The target is the toxin YoeB from Clostridia, possibly a single domain of the full protein.

Target sequence: MKLEYENPSVEKHFNDFNLMNRKIGKDLTRTTKKRHDQLKAAVNFSIYLSTGLGKPHPLYGNLKGCYWISITGNVRLVVEPDAENLDPASLKKCDSVIIKGVMDYHGQKHEWLIP

The site is largely helical, running from a charged stretch (Arg30, Lys34, Arg35, Asp37, Lys40) across Ala41, Ala42 and Val43 to Ile47, Ser50, Thr51 and Leu53, with Met1 and Lys92 also taking part. A 94-residue minibinder meets it with strands and loops.

Starting design: DDVEYEIYRFRDKDGNEYKIYIAIIDGKVILAVLVDKDGDVVAYITPDEDDDNIAKVVVPKDASKEVIRKLIKIYEENLAKYGEPPVKIVIIRQ

Predicted complex (target, then binder):
């Protein structure tokens, strides 16, 4: 799929994995890059969800319309399919996804590691 | 953008139609997906998260041995085509 980025800061880190290594460390960067490549590899968002890679889960509230994708531990890649809605038919046509960032989730607390 | 696809079409002994696509990024096989005629995922192959020498083949419990063998063969041929070493295949029925 085509990958887009929420803002220039997110784009900068996903276009320079040495910069990402310096920000979040080597182990998180390795798995984040794998998720990024897996999203690129899937022809549409429905296919990505069907693989179950990273155990994608829909988000709600202020992140409604987004999915989180496991990186490791409590760290998540947050993405938004560029689709009219999250219905199966719309996601089969969805060939673009927006990378929102990398989030660390501790209990009730959320922290953006990227941007 | 930088994804290359190798696409294969075949029919099983019962006349069911399938498509296999192999996704390649930077000369590496990232994902193999088997879809039916409706575009629904039937099975997939991905490298193991922790061991680069292992590939996981995820299939339904009742998946045809014919279809599984075809998917694995095409995946292994594409590994060789792109200069990647052979891998241990682990089949996961779910």
């Amino acid at each position: 799929m085509k990958l887009e980025y929420e803002n220039p800061s997110v784009e900068k880190h996903f276009n320079d994995f040495n910069l990402m290594n310096r920000k979040i460390g080597k182990d998180l960067t390795r798995t984040t890059k794998k998720r990024h490549d897996q999203l690129k590899a899937a022809v549409n968002f429905s296919i990505y969800l069907s693989t179950g890679l990273g155990k994608p889960h829909p988000l709600y509230g202020n992140l409604k319309g987004c999915y989180w994708i496991s990186i490791t531990g409590n760290v998540r890649l947050v993405v938004e399919p560029d689709a009219e809605n999250l219905d199966p038919a719309s996601l089969k046509k969805c060939d673009s996804v927006i990378i929102k960032g990398v989030m660390d989730y501790h209990g009730q607390k959320h922290e953006w590691l990227i941007p | 953008d930088d994804v290359e696809y190798e696409i294969y079409r075949f029919r099983d002994k019962d006349g069911n139609e399938y498509k296999i696509y192999i996704a390649i990024i930077d000369g590496k096989v990232i994902l193999a997906v088997l879809v039916d005629k409706d575009g629904d995922v039937v099975a997939y192959i991905t490298p193991d998260e922790d061991d680069d020498n292992i590939a996981k083949v995820v299939v339904p419990k009742d998946a045809s041995k014919e279809v599984i063998r075809k998917l694995i063969k095409i995946y292994e041929e594409n590994l060789a085509k792109y200069g990647e070493p052979p891998v241990k295949i682990v089949i996961i029925r779910q």

All structures and binding changes described here are computational predictions, unconfirmed by measurement.

In the first candidate, L31I with Y44M, the binder's predicted hold on the target is weaker. On the third strand, Ile31 adds the target's Ala42 to leucine's contact with Ala41. On the fourth, Met44 touches the target's Ser50 and Thr51 but cannot make tyrosine's hydrogen bond to the Thr51 backbone. Losing the aromatic ring may matter, and the starting design stays.

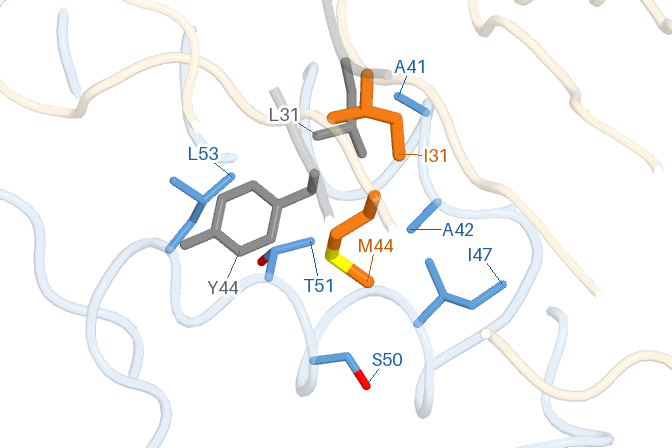
Y44M and L31I near the target's Ala41, Ala42, Ser50 and Thr51, with old side chains gray, new ones orange and target residues blue. Each close-up shows one of several predicted models, with close polar atoms joined by dashes; the description keeps to bonds found in a majority of the models.

Introducing I25V and E49D is predicted to favor binding. Val25, on the second strand, keeps the target's Asp37 and Lys40 and adds Ala41. In a loop, Asp49 retains glutamate's salt bridge to the target's Arg35 and backbone hydrogen bond to Lys34, which the binder's Asp48 now also engages. The shorter side chains may allow a closer fit, although the binder's Asp26 approaches the like-charged target Asp37. Both mutations are carried forward.

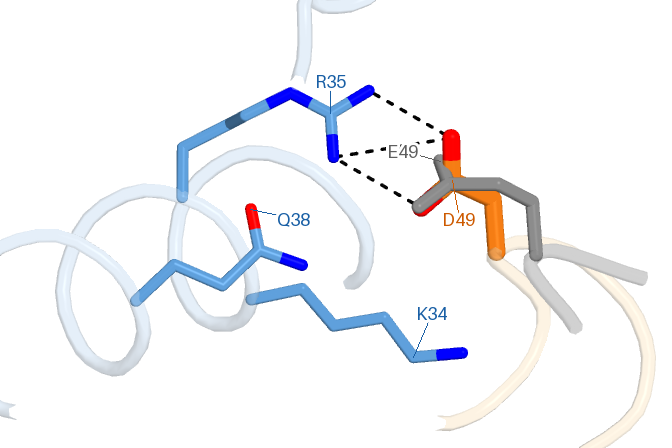
E49D beside the target's Lys34, Arg35 and Gln38.

The model suggests that D2N with Y44W leaves affinity higher than before. Binder position 2, in a loop, has no steady contact in either form. Trp44 gives up the hydrogen bond to the target's Thr51 but still lies against that residue, so a broader ring may be worth more than the hydroxyl. This candidate becomes the best design so far.

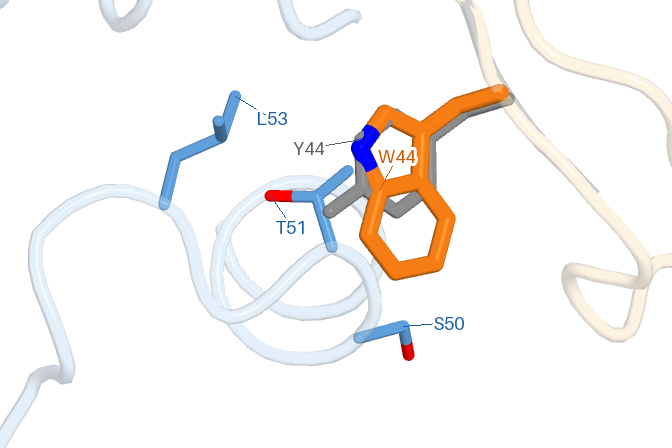
Y44W beside the target's Ser50, Thr51 and Leu53.

In the Y5S and I30F variant, the modelled hold is far weaker, and no reliable bound arrangement emerges. Previously, Tyr5 on the first strand bonded to the target's Ala41 backbone and covered Val43, while Ile30 on the third lay against Asp37, Gln38 and Ala41. Serine may be too small, or phenylalanine too bulky. Neither is kept.

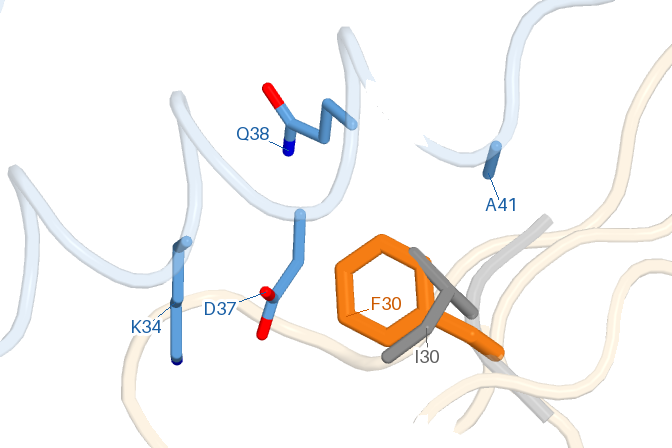
I30F near the target's Lys34, Asp37, Gln38 and Ala41.

Combining I30V and V41Q strongly disfavors predicted binding, and the pair is discarded. Val30 touches the same three target residues as isoleucine, though with one carbon fewer. In a binder loop, Gln41 gains a hydrogen bond to the target's Ser50 backbone but loses valine's contact with Ile47, perhaps a poor exchange for nonpolar packing.

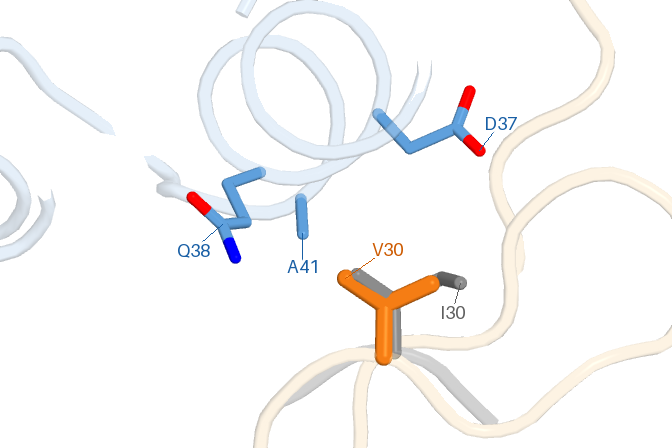
I30V beside the target's Asp37, Gln38 and Ala41.

According to the model, W44Y with D49N leaves affinity much lower. Tyr44 recovers its hydrogen bond to the target's Thr51 and touches Leu53. Neutral Asn49, however, loses the Arg35 salt bridge and a backbone hydrogen bond that aspartate makes to the target's Arg30 in the best design so far. Both the lost charge and the smaller ring could contribute, and both mutations are dropped.

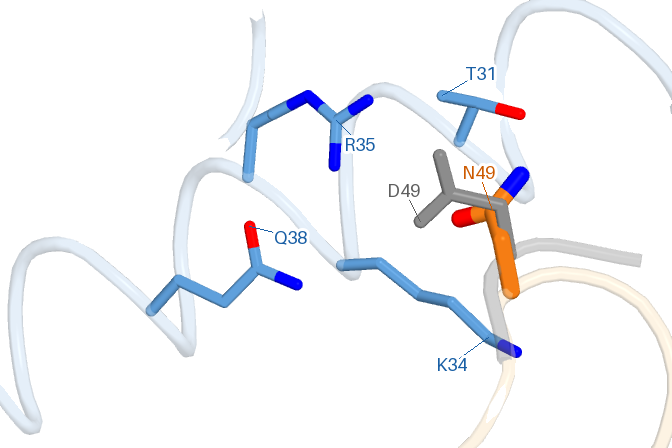
D49N beside the target's Lys34, Arg35 and Gln38.

With L31W and D49E, the computed hold is far weaker. Where leucine touched only the target's Ala41, Trp31 also reaches Gln38, Ala42, Tyr48, Thr51 and Leu53. Glu49 keeps the salt bridge, but the loop's backbone bonds to the target's Arg30 and Lys34 disappear. The bulky indole may displace its neighbors, so more contact need not mean better fit. The pair is set aside.

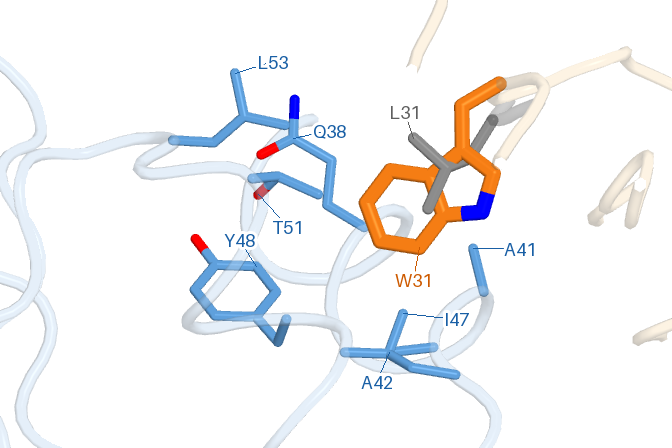
L31W among the target's Gln38, Ala41, Ala42, Tyr48, Thr51 and Leu53.

Pairing I30P with D52S is predicted to disfavor binding strongly. Pro30 retains only the target's Asp37, and proline, lacking a backbone NH, generally suits strands poorly. Ser52 removes a loop aspartate's salt bridges to the target's Arg30 and Lys34. Either loss could account for the result, and neither mutation is retained.

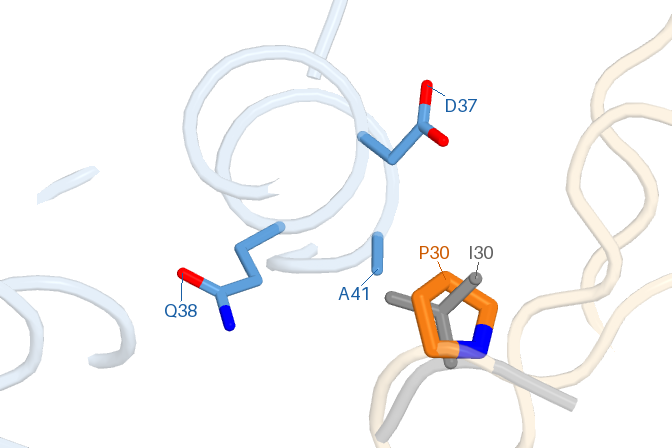
I30P near the target's Asp37, Gln38 and Ala41.

The model suggests that I30L with V33L leaves affinity far lower. Leu30 loses the target's Ala41, and Leu33, on the same strand, only grazes Ile47 and Thr51, whereas valine sat against Ile47. Both mutations preserve hydrophobicity while removing β-branching, so shape probably matters here. The best design so far stands.

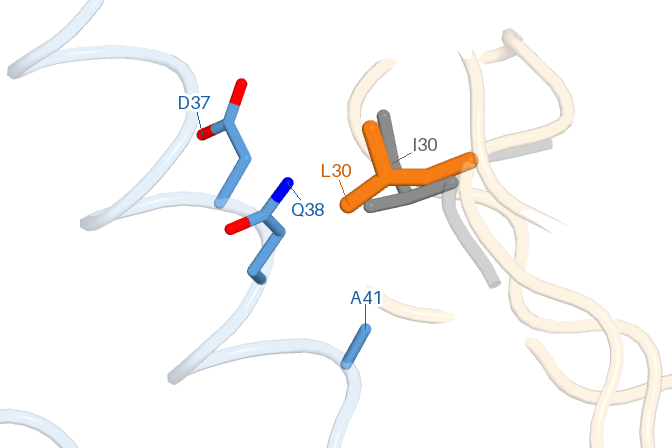
I30L near the target's Asp37, Gln38 and Ala41.

In the W44F and Q94R variant, the predicted hold is essentially unchanged. Phe44 covers the target's Thr51 and Leu53, apparently an adequate substitute for tryptophan. At the binder's C-terminus, where glutamine had no steady partner, Arg94 bonds to the target backbone at Ser50 and Thr51 without evident net benefit. Neither is adopted.

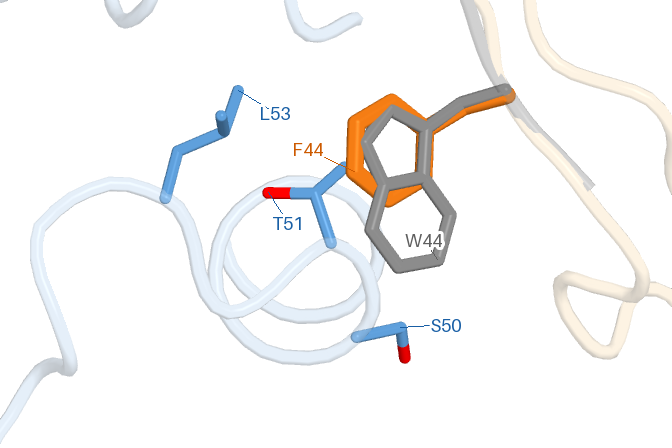
W44F beside the target's Ser50, Thr51 and Leu53.

D1F together with D49S strongly disfavors binding in the model. At the binder's N-terminus, Phe1 rests on the target's Lys40, which aspartate only brushed. Ser49 keeps the backbone bond to Lys34 but loses Arg30 and the Arg35 salt bridge. Removing acids beside these basic residues is a plausible cause, and the candidate is dropped.

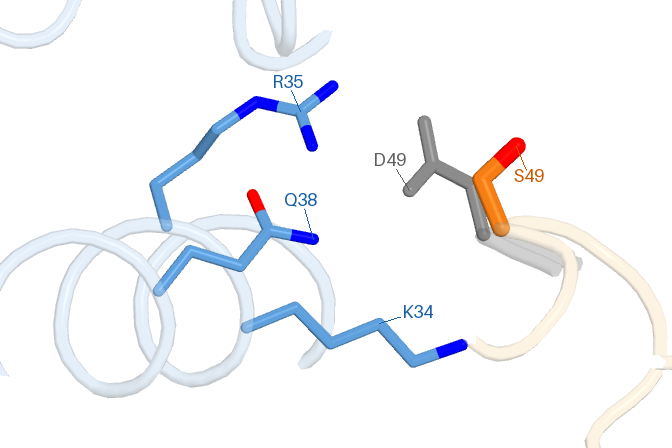
D49S beside the target's Lys34, Arg35 and Gln38.

The calculations suggest that A23G with P47L leaves affinity higher than before. Gly23, on the second strand, has only faint contact with the target's Ala41, which alanine packed against, and binder position 47 makes no steady contact either way. Elsewhere, the binder's Asp1 gains a salt bridge to Lys40, while Tyr5 packs on Ala41 and trades its bond to that residue's backbone for one to the target's Met1. The mutated residues' own contacts do not explain the gain, which may reflect a small reseating. Both are carried forward.

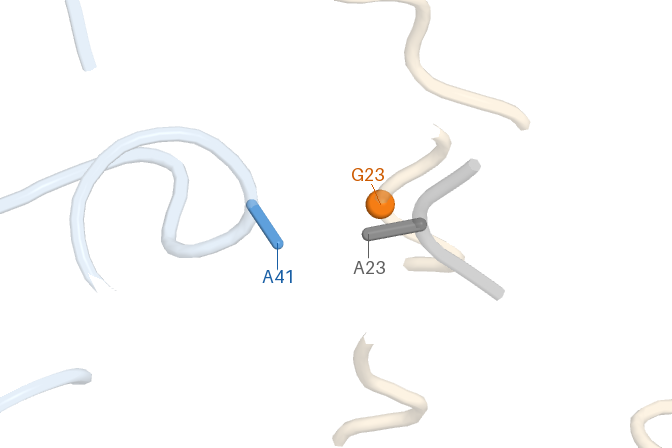
A23G beside the target's Ala41.

In the Y5Q and D49S variant, the expected hold is weaker. Gln5 still touches the target's Val43 and bonds to the Ala41 backbone, but lacks tyrosine's packing on Ala41 and its bonds to the Met1 and Lys40 backbones. Ser49 again forfeits the Arg35 salt bridge, and the binder's Asp48 and Asp52 release Lys34. Both regions may contribute, and the pair is not kept.

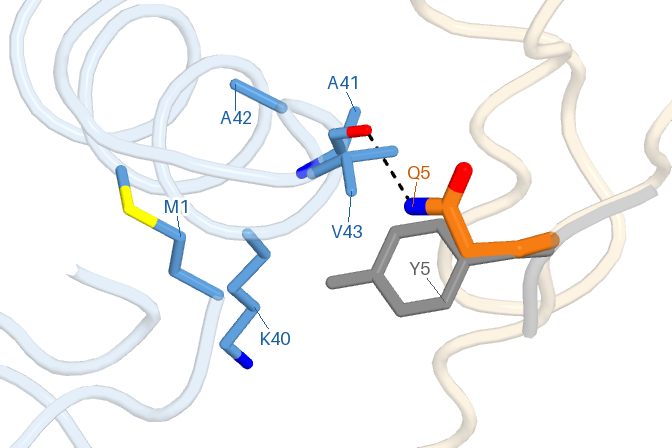
Y5Q near the target's Met1, Lys40, Ala41 and Val43.

Combining W44F and D49E has a roughly neutral influence on predicted binding. Phe44 keeps the target's Thr51 but loses Leu53. Glu49 preserves the Arg35 salt bridge, although the loop loses its bond to Arg30 and some links to Lys34. Glutamate's apparent tolerance here points toward Trp31 as the main liability in the earlier L31W and D49E candidate. The best design so far is unchanged.

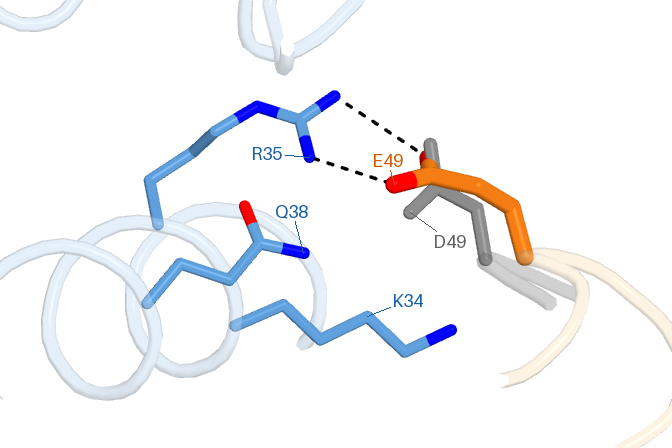
D49E beside the target's Lys34, Arg35 and Gln38.

The model suggests that I30R with T46M leaves affinity far lower. Arg30 of the binder forms a salt bridge with the target's Asp37 but abandons Gln38 and Ala41. Met46, on the fourth strand, adds Gln38 to threonine's contact with Leu53. The charge pair seemingly cannot replace compact packing, though methionine may also crowd the interface. Both are rejected.

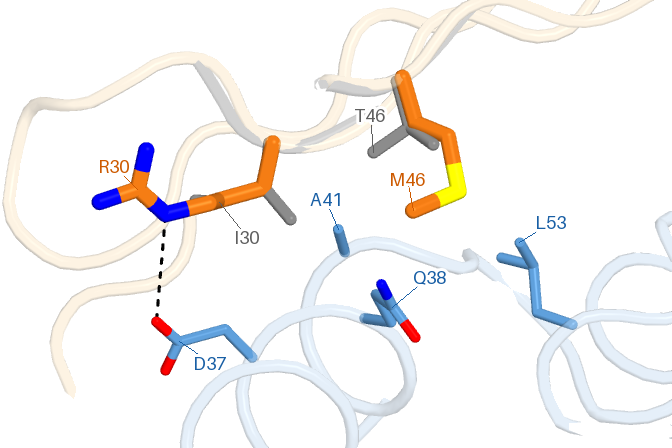
I30R and T46M near the target's Asp37, Gln38, Ala41 and Leu53.

In the G23E and D38S variant, the modelled hold is far weaker. Glu23 contacts the target's Ala41 and bonds to the Ala42 backbone, but the binder's Tyr5 loses its bonds to Met1 and Lys40, suggesting that a large charged residue disturbs this region. Ser38 also loses the loop's backbone bond to the target's Lys92. Neither is retained.

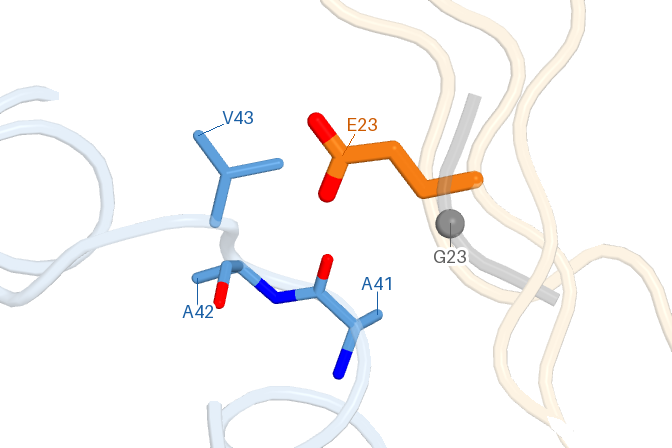
G23E beside the target's Ala41, Ala42 and Val43.

The best design overall carries D2N, A23G, I25V, Y44W, P47L and E49D. It is predicted to bind far better than the start, with a confidently modelled interface.

Final design: DNVEYEIYRFRDKDGNEYKIYIGIVDGKVILAVLVDKDGDVVAWITLDDDDDNIAKVVVPKDASKEVIRKLIKIYEENLAKYGEPPVKIVIIRQ

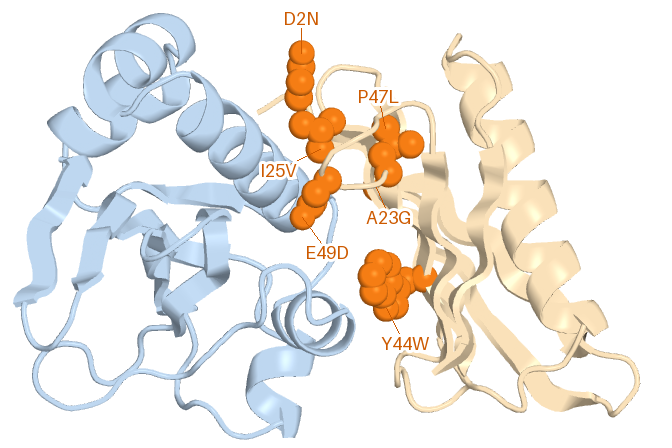
The whole final complex, with the target pale blue, the binder pale orange and side chains that differ from the start as orange spheres.

Because mutations came in pairs, preferences at individual positions remain inferences. The predictions favor compact nonpolar side chains around the target's Ala41: binder Val25, Leu31 and particularly Ile30, since every candidate that replaces it fares far worse. They favor a very small residue at binder position 23, with Tyr5 covering the target's Ala41 and Val43 and bonding to nearby backbone. Binder valines 33 and 41 suit the target's Ile47, and tryptophan or phenylalanine at 44 suits Thr51 and Leu53.

Around this center, the predictions favor binder acids: aspartate or glutamate at 49 for the target's Arg35, Asp52 for Lys34, and Asp1 and Asp40 for Lys40 and Lys92. They argue against neutralizing position 49, adding bulk at 23 or 31, and trading close nonpolar packing for an isolated hydrogen bond or salt bridge.